Biochemist: How does an antibody grip a surface where oily helical side chains lie beside exposed charges? Our target is a Metanogen output domain-containing protein from Desulfoluna.

Target sequence: MESNDPSAWINTILSELSTSKSSDAAAAVENCGRACLKSSEGFEAIRALRASVAHKDDMDLLFDTYKAELYDNRPSLYKKEGAIYLEYADCACGMVTSGKVTHPFLCNCTIGYTRQIFETLFGRPVKVTLLKSILNGDNICLQEITVT

Starting antibody Fv: VH: EVKLHQSGAELVNPGASVKISCKAPGYSISLGHMEWVKQRPGHGLEWIGEIFNFMGSKNYNEKFKDKATFTADTSSNTAYMQLSSLTSDDSAVYYCAKKSFAYWGQGTTVTVSS VL: DIELTQSPSSMYASLGERVTITCKASQDISNYLNWFQQKPGKSPKTLIYHADKLQDGVPSRFSGSGSGQDYSLIISSLEFEDMGIYYCLQLQKPPFTFGGGTKLELK

Co-folded model of the target and the binder:
Amino acid sequence: MESNDPSAWINTILSELSTSKSSDAAAAVENCGRACLKSSEGFEAIRALRASVAHKDDMDLLFDTYKAELYDNRPSLYKKEGAIYLEYADCACGMVTSGKVTHPFLCNCTIGYTRQIFETLFGRPVKVTLLKSILNGDNICLQEITVT
Amino acid sequence: EVKLHQSGAELVNPGASVKISCKAPGYSISLGHMEWVKQRPGHGLEWIGEIFNFMGSKNYNEKFKDKATFTADTSSNTAYMQLSSLTSDDSAVYYCAKKSFAYWGQGTTVTVSS
Amino acid sequence: DIELTQSPSSMYASLGERVTITCKASQDISNYLNWFQQKPGKSPKTLIYHADKLQDGVPSRFSGSGSGQDYSLIISSLEFEDMGIYYCLQLQKPPFTFGGGTKLELK
Repeated sequence: MESNDPSAWINTILSELSTSKSSDAAAAVENCGRACLKSSEGFEAIRALRASVAHKDDMDLLFDTYKAELYDNRPSLYKKEGAIYLEYADCACGMVTSGKVTHPFLCNCTIGYTRQIFETLFGRPVKVTLLKSILNGDNICLQEITVT
Repeated sequence: EVKLHQSGAELVNPGASVKISCKAPGYSISLGHMEWVKQRPGHGLEWIGEIFNFMGSKNYNEKFKDKATFTADTSSNTAYMQLSSLTSDDSAVYYCAKKSFAYWGQGTTVTVSS
Repeated sequence: DIELTQSPSSMYASLGERVTITCKASQDISNYLNWFQQKPGKSPKTLIYHADKLQDGVPSRFSGSGSGQDYSLIISSLEFEDMGIYYCLQLQKPPFTFGGGTKLELK
């Protein structure tokens, strides 16, 4: 083991989890992402934003308010054909940006993070599908979010 | 309304580093993007990059990726840009901006001595 | 990178005159364009965001129009305080880029 570098250990765990045929492995990594969101500064900001909106059953109003107030109306977050799309040009995770964690199964953590954002915003379950991933060799990360 | 307050002017030696601060009293610097811009005298403006601390993301203009480093301190509600390995080309006024450039800081003049 | 070309680079205009400044993008920027003013020795002041929306506190004589690649800033009746340099800025795609500026001087 490289001294005091957990990256090999993390990449090995992700590799082992990726060979599982059970959905439990992906869900466990997603729950890590949910926990990251809940520990972030933004969790309370999303809750406060939802509380500030008068019609909490209006999904379009909630999305538009989130995009305007917390996302600066960036075009990388948009609606198309009844779904929400979120693009990233760079991975947001510190483990990936340090260059040491490279296994694509880590993208389930990002999925969990995004699920927690929009479930907190909408107060309802969402489905997040990873359509493109930098760790899988694409030029961007692209997630599709649908309210269930 | 957001009021951005930047640190004061800097006179620095070539090869040194400088750290510019940007405060947004009453407004979280972690929510939304903090933008950084360079303006040289008599020239236009150049986007250096941005930090979206809530999302853990930093986007650098390729021209500045080896020059600028963005950080944020949530306890002091302050964003920072550090400029390294300074040369005369780095002499400029530097701005922070918030809410998609709706609000601009007052600017920080950096002068790299000859 | 998305290039922004402003026209004219400088101009003289009289009080009360209608002034139009243009900004052409090298590709479609879908109204992700801001206009701002900068006076000598001052920080920029945003006038228009998202191509045609007036920033709070900005006089109504300022307006924006356009779509796709072609955008305009309009001052309906020029006032003395409107002297300065005007810039466009695209926010469609990083790196965000600025026009070269238009210096507006009073006759």

Structural biologist: Every structure and outcome here is computed, not measured. Numbering runs sequentially along each chain; H: and L: mark the binder's heavy and light chains, and target residues have no prefix.

Biochemist: Would the mutant with H:M55D and H:S100A bind better or worse than the start?

Structural biologist: Better, by prediction, so it becomes the parent sequence. In CDR-H2, methionine lies against Y71, Y88 and I117, whereas aspartate only grazes S40 and Y113. Alanine in CDR-H3 brushes D72. Nearby, H:F52 gains L70, and H:F54 trades a backbone hydrogen bond to Y113 for one with G42. The loop may settle better, though neither replacement alone can be credited.

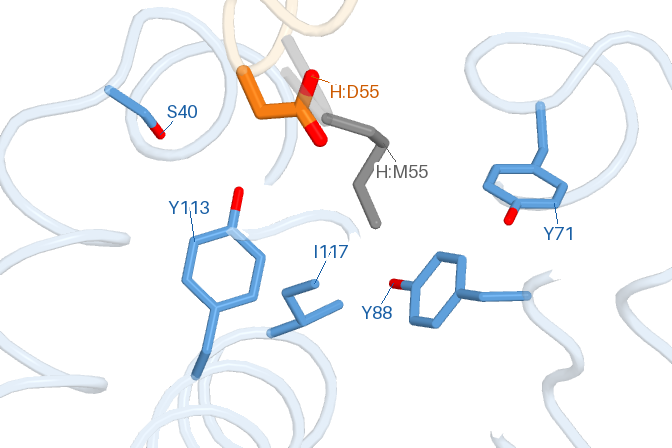
H:M55D, old side chain gray and new orange, with target residues S40, Y71, Y88, Y113 and I117 in blue. Each close-up shows one of several predicted models, with close polar atoms joined by dashes; the text follows the consensus of the predictions, so the two can differ.

Biochemist: Consider H:H33D with H:F52Y. Do they raise, lower or preserve binding?

Structural biologist: They lower predicted binding sharply. The CDR-H1 histidine hydrogen-bonds to D72 and R74, and H:F52 rests on L70 and Y71, but the mutant cannot be placed reliably. Repulsion between aspartate and D72 is one possible cause.

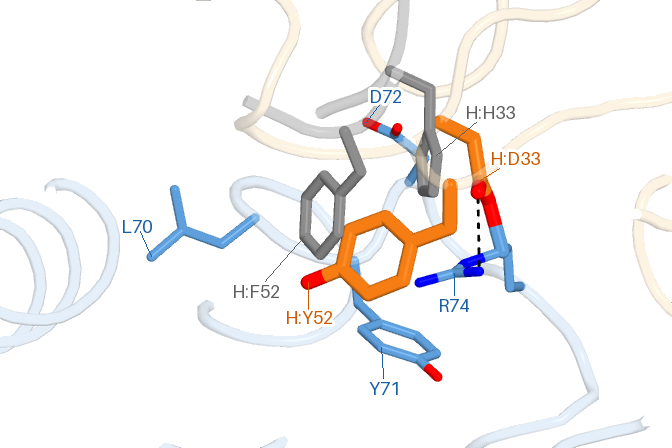
H:H33D and H:F52Y with L70, Y71, D72 and R74.

Biochemist: Could L:Y32L weaken the interaction?

Structural biologist: Yes, it is predicted to. This CDR-L1 tyrosine lies against P75, while leucine finds no lasting contact. Aromatic faces pair well with proline rings, which probably explains the loss.

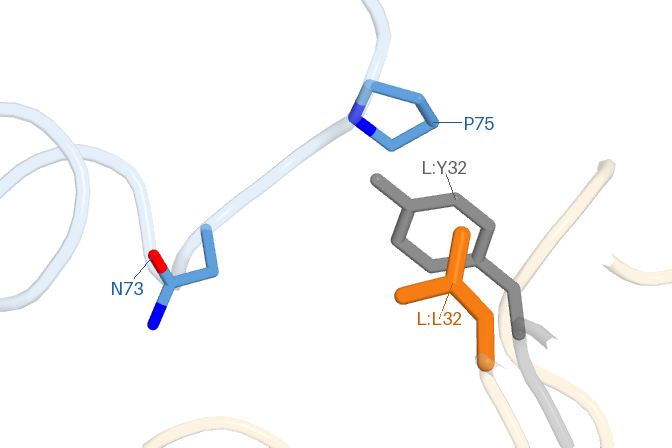
L:Y32L with N73 and P75.

Biochemist: Could H:D55F with H:K58I give a tighter hold?

Structural biologist: No, the modelled hold is looser. Phenylalanine reaches Y71 and I117, while neither residue at H:58 steadily meets the target. The binder shifts, losing the H:F52 contact with L70 and the H:F54 bond to G42, so the added bulk may displace its neighbours.

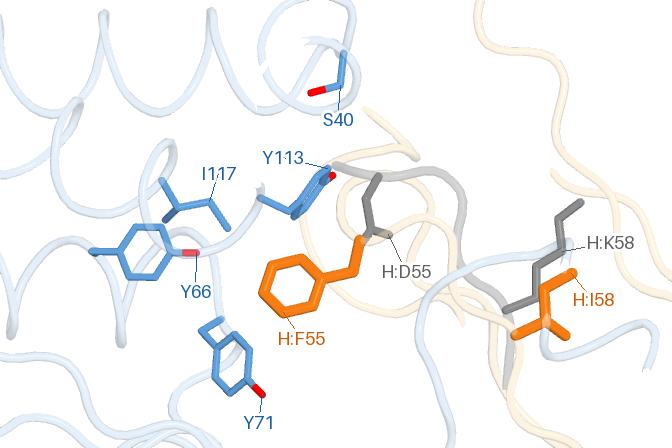
H:D55F and H:K58I with S40, Y71, Y113 and I117.

Biochemist: Evaluate the effect of H:S30D with H:F54G on affinity.

Structural biologist: Predicted affinity falls steeply, and no dependable arrangement emerges. In the parent sequence, H:F54 nestles among L37, G42, I46, Y66 and I117, and H:S30 skims E41 and L70. Glycine presumably empties that hydrophobic pocket, and aspartate may repel E41.

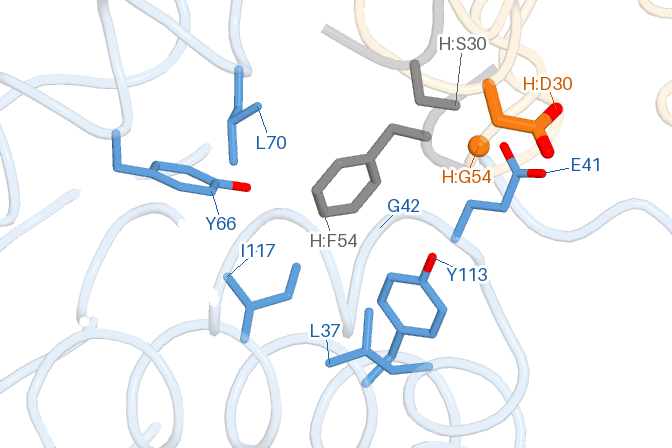
H:S30D and H:F54G with L37, E41, G42, Y66 and I117.

Biochemist: Give me a call on H:F54L with H:D55I: keep, cut or indifferent?

Structural biologist: Cut; predicted binding worsens. Of the ring's packing partners, leucine retains only G42, and its backbone now bonds to Y113. Isoleucine picks up Y88 and H:S30 bonds to E41, apparently too little compensation for an underfilled pocket.

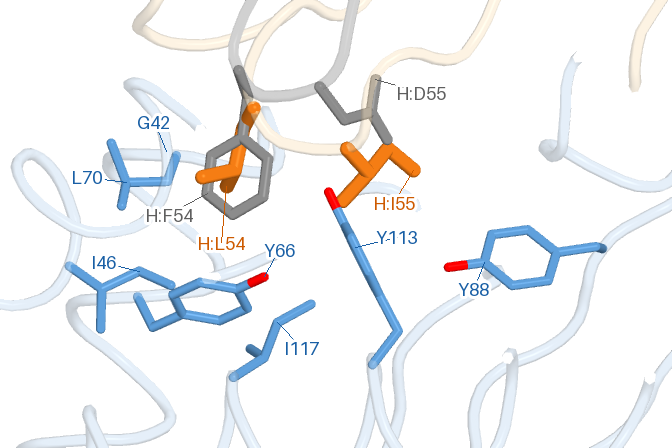
H:F54L and H:D55I with G42, I46, Y66, Y88 and Y113.

Biochemist: Would H:K99D bind better or worse than the parent sequence?

Structural biologist: Far worse, in the prediction. This CDR-H3 lysine forms a salt bridge with E69; with aspartate, the binder's placement becomes uncertain. Reversing the charge likely turns attraction into repulsion.

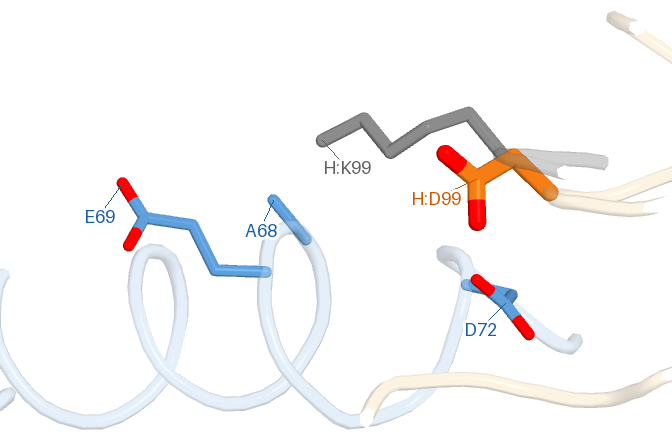
H:K99D with A68, E69 and D72.

Biochemist: Consider H:H33Y with H:A100S. Is binding raised, lowered or preserved?

Structural biologist: Preserved, as modelled, so the parent sequence stays. Tyrosine keeps the backbone bond to D72 and leans on D72 and R74, without histidine's side-chain hydrogen bonds. Serine adds a bond to the D72 backbone. Gains and losses may cancel.

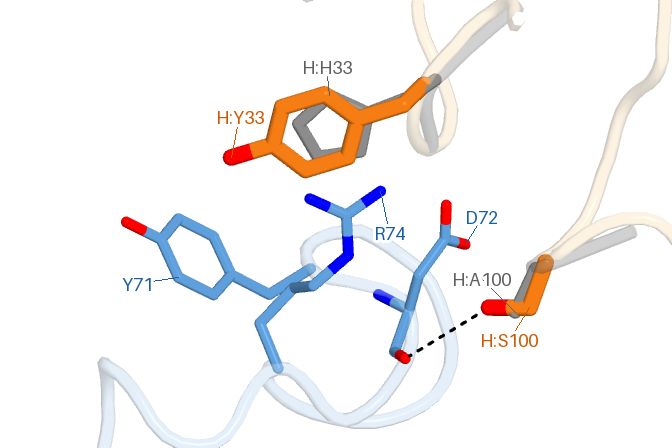
H:H33Y and H:A100S with Y71, D72 and R74.

Biochemist: Could H:N53Y weaken the interaction?

Structural biologist: Unlikely; it is expected to stay similar, and the replacement is not retained. Both side chains merely graze E41, suggesting that this CDR-H2 position contributes little directly.

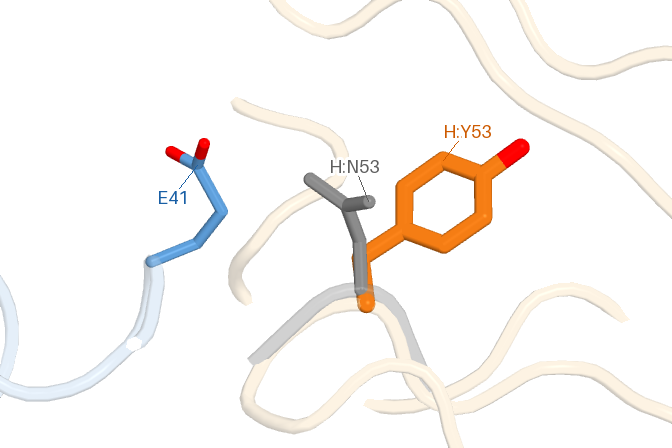
H:N53Y with E41.

Biochemist: Could H:D55V with H:A100K tighten the hold?

Structural biologist: No, the predicted hold is much looser. Where the old residues touch lightly, valine meets Y71 and bonds through its backbone to Y88, and lysine presses on D72. But the binder moves: H:L31 leaves L70 for A45, and H:F54 loses its bond to G42. The new contacts seem to cost the overall fit.

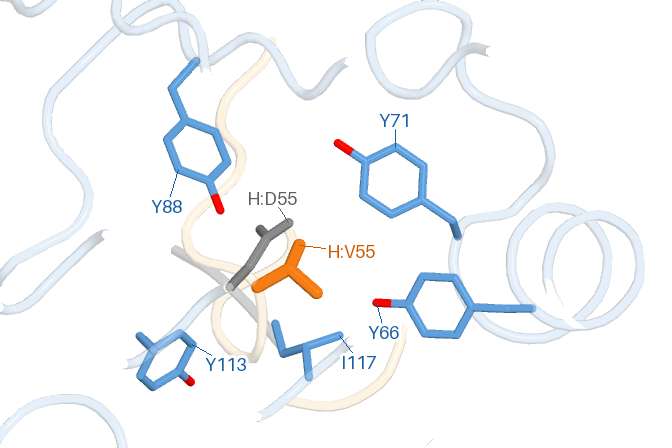
H:D55V, with the old binder laid onto the new pose, beside Y71, Y88 and Y113.

Biochemist: Evaluate the effect of H:H33F on affinity.

Structural biologist: Computed affinity increases, and this mutant becomes the parent sequence. Phenylalanine gives up histidine's side-chain hydrogen bonds, keeps the backbone bond to D72, and spreads across Y71, D72 and R74. Next door, H:G32 gains a backbone bond with L70. Broad ring contact appears to outweigh the polar bonds.

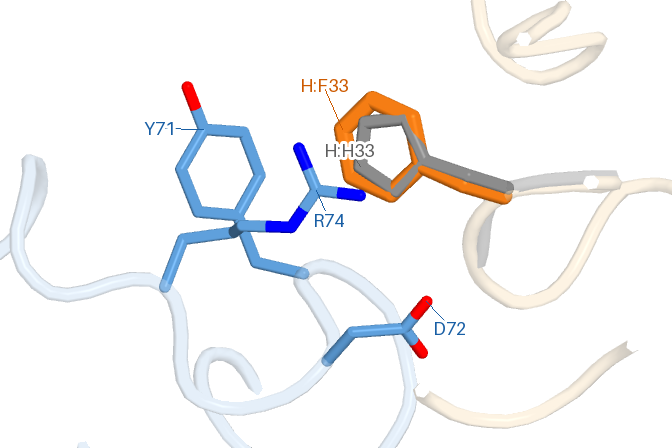
H:H33F with Y71, D72 and R74.

Biochemist: Your call on H:F52I with H:F54L: keep, cut or indifferent?

Structural biologist: Cut; predicted binding worsens greatly. Isoleucine scarcely reaches Y71, where the ring rests, and leucine loses L37, I117 and the backbone bonds to E41 and G42. Although H:D55 gains Y113, the H:G32 bond and H:K99 salt bridge disappear. Shrinking both side chains seems to disturb the wider interface.

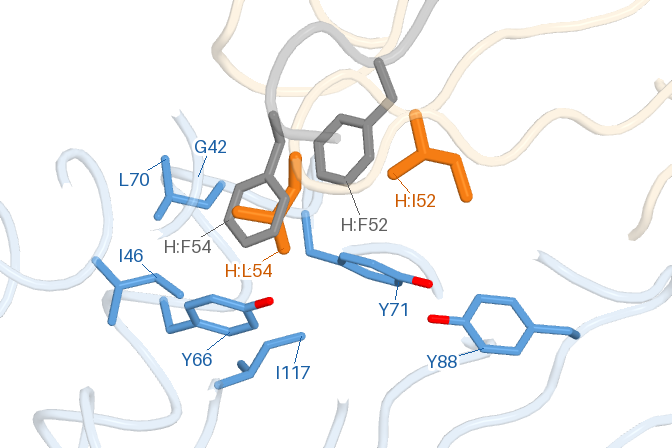
H:F52I and H:F54L with G42, I46, Y66, Y71 and I117.

Biochemist: Would H:F52L with H:N53P bind better or worse than the parent sequence?

Structural biologist: Worse, as modelled. Leucine still meets Y71, but proline drops the faint E41 contact, and H:F54 loses Y66 and its backbone bonds to E41 and G42. Proline may constrain the loop, though the missing ring could also matter.

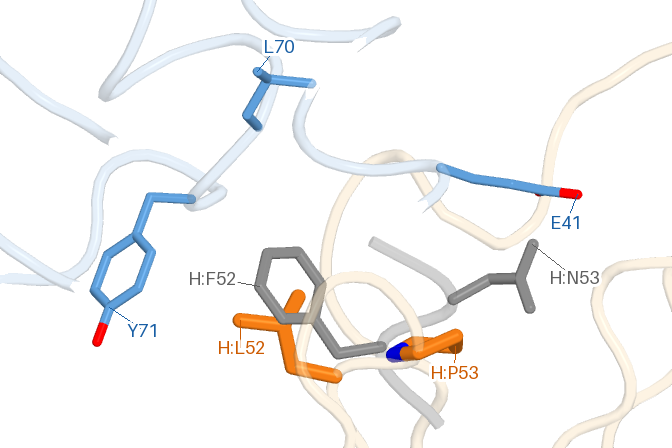
H:F52L and H:N53P with E41, L70 and Y71.

Biochemist: Consider L:L91Y with L:F96L, both in CDR-L3. Do they raise, lower or preserve binding?

Structural biologist: They are predicted to lower it. L:F96 lies against R74, which leucine hardly reaches. Tyrosine at L:91 keeps a glancing contact with P75 and only brushes R74, while H:F54 loses its bond to E41. Reduced support for the arginine is a plausible cause.

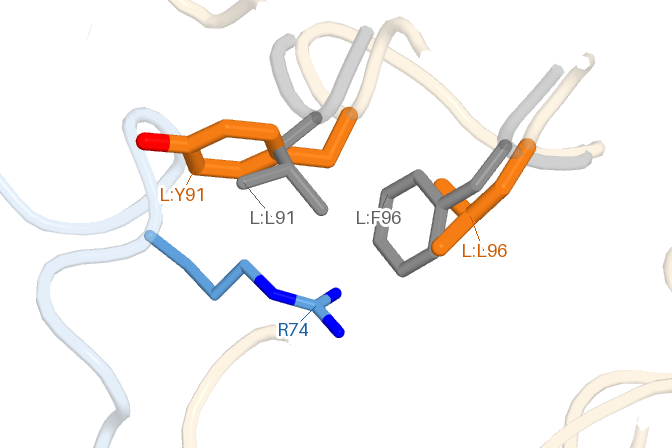
L:L91Y and L:F96L with R74.

Biochemist: Could H:S30L weaken the interaction?

Structural biologist: Unlikely; predicted binding stays similar, and the parent sequence stands. Leucine contacts E41 more fully than serine and H:S57 gains A92, but H:F54 loses Y66 and its backbone bonds. Losing those bonds therefore need not, by itself, explain the earlier setbacks.

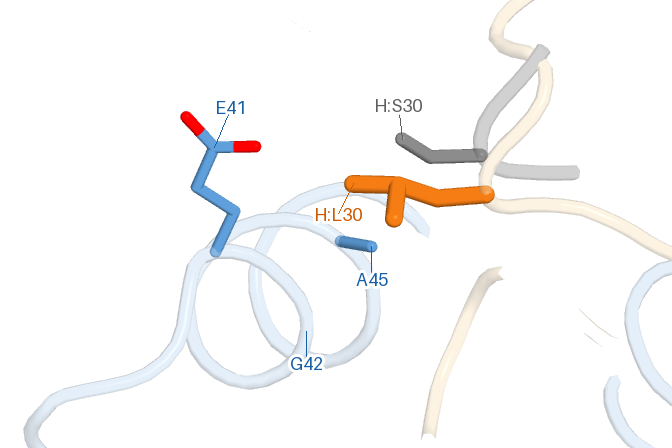
H:S30L with E41, G42 and A45.

Biochemist: Which design comes out best overall?

Structural biologist: The one carrying H:M55D, H:S100A and H:H33F. It has a confidently modelled interface and is predicted to bind far better than the start.

Final sequence: VH: EVKLHQSGAELVNPGASVKISCKAPGYSISLGFMEWVKQRPGHGLEWIGEIFNFDGSKNYNEKFKDKATFTADTSSNTAYMQLSSLTSDDSAVYYCAKKAFAYWGQGTTVTVSS VL: DIELTQSPSSMYASLGERVTITCKASQDISNYLNWFQQKPGKSPKTLIYHADKLQDGVPSRFSGSGSGQDYSLIISSLEFEDMGIYYCLQLQKPPFTFGGGTKLELK

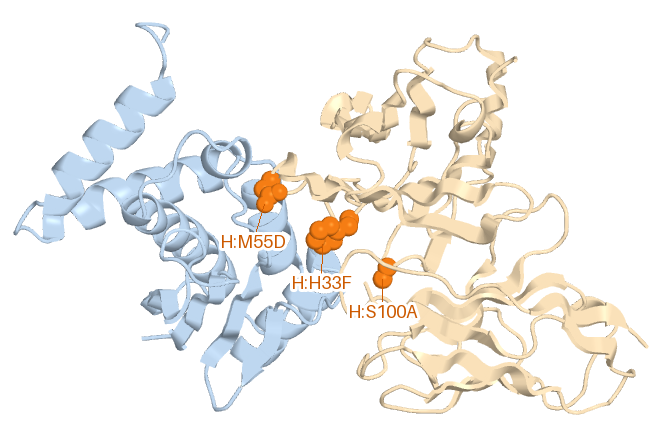
The whole final complex, target pale blue and binder pale orange, with side chains that differ from the start as orange spheres.

Biochemist: What does this target want from a binder?

Structural biologist: The predictions favor aromatic rings backed by matched charges. They put phenylalanine at H:54 in the hydrophobic pocket, at H:52 on Y71, and at H:33 across Y71, D72 and R74, with L:F96 against R74 and L:Y32 against P75. H:E35 and H:E50 form salt bridges with R74, although H:E35 also sits near the like-charged D72, and H:K99 pairs with E69. H:L31 and the H:G32 backbone hold L70, while framework residue H:T74 bonds to E41.

They also favor aspartate at H:55 and a small residue at H:100, and tolerate leucine at H:30 and tyrosine at H:53. They disfavor an acid at H:99 and leucine at L:32. On the weaker evidence of paired replacements, they also argue against an acid at H:33, hydrophobic side chains at H:55, and trading the other interface rings for smaller side chains.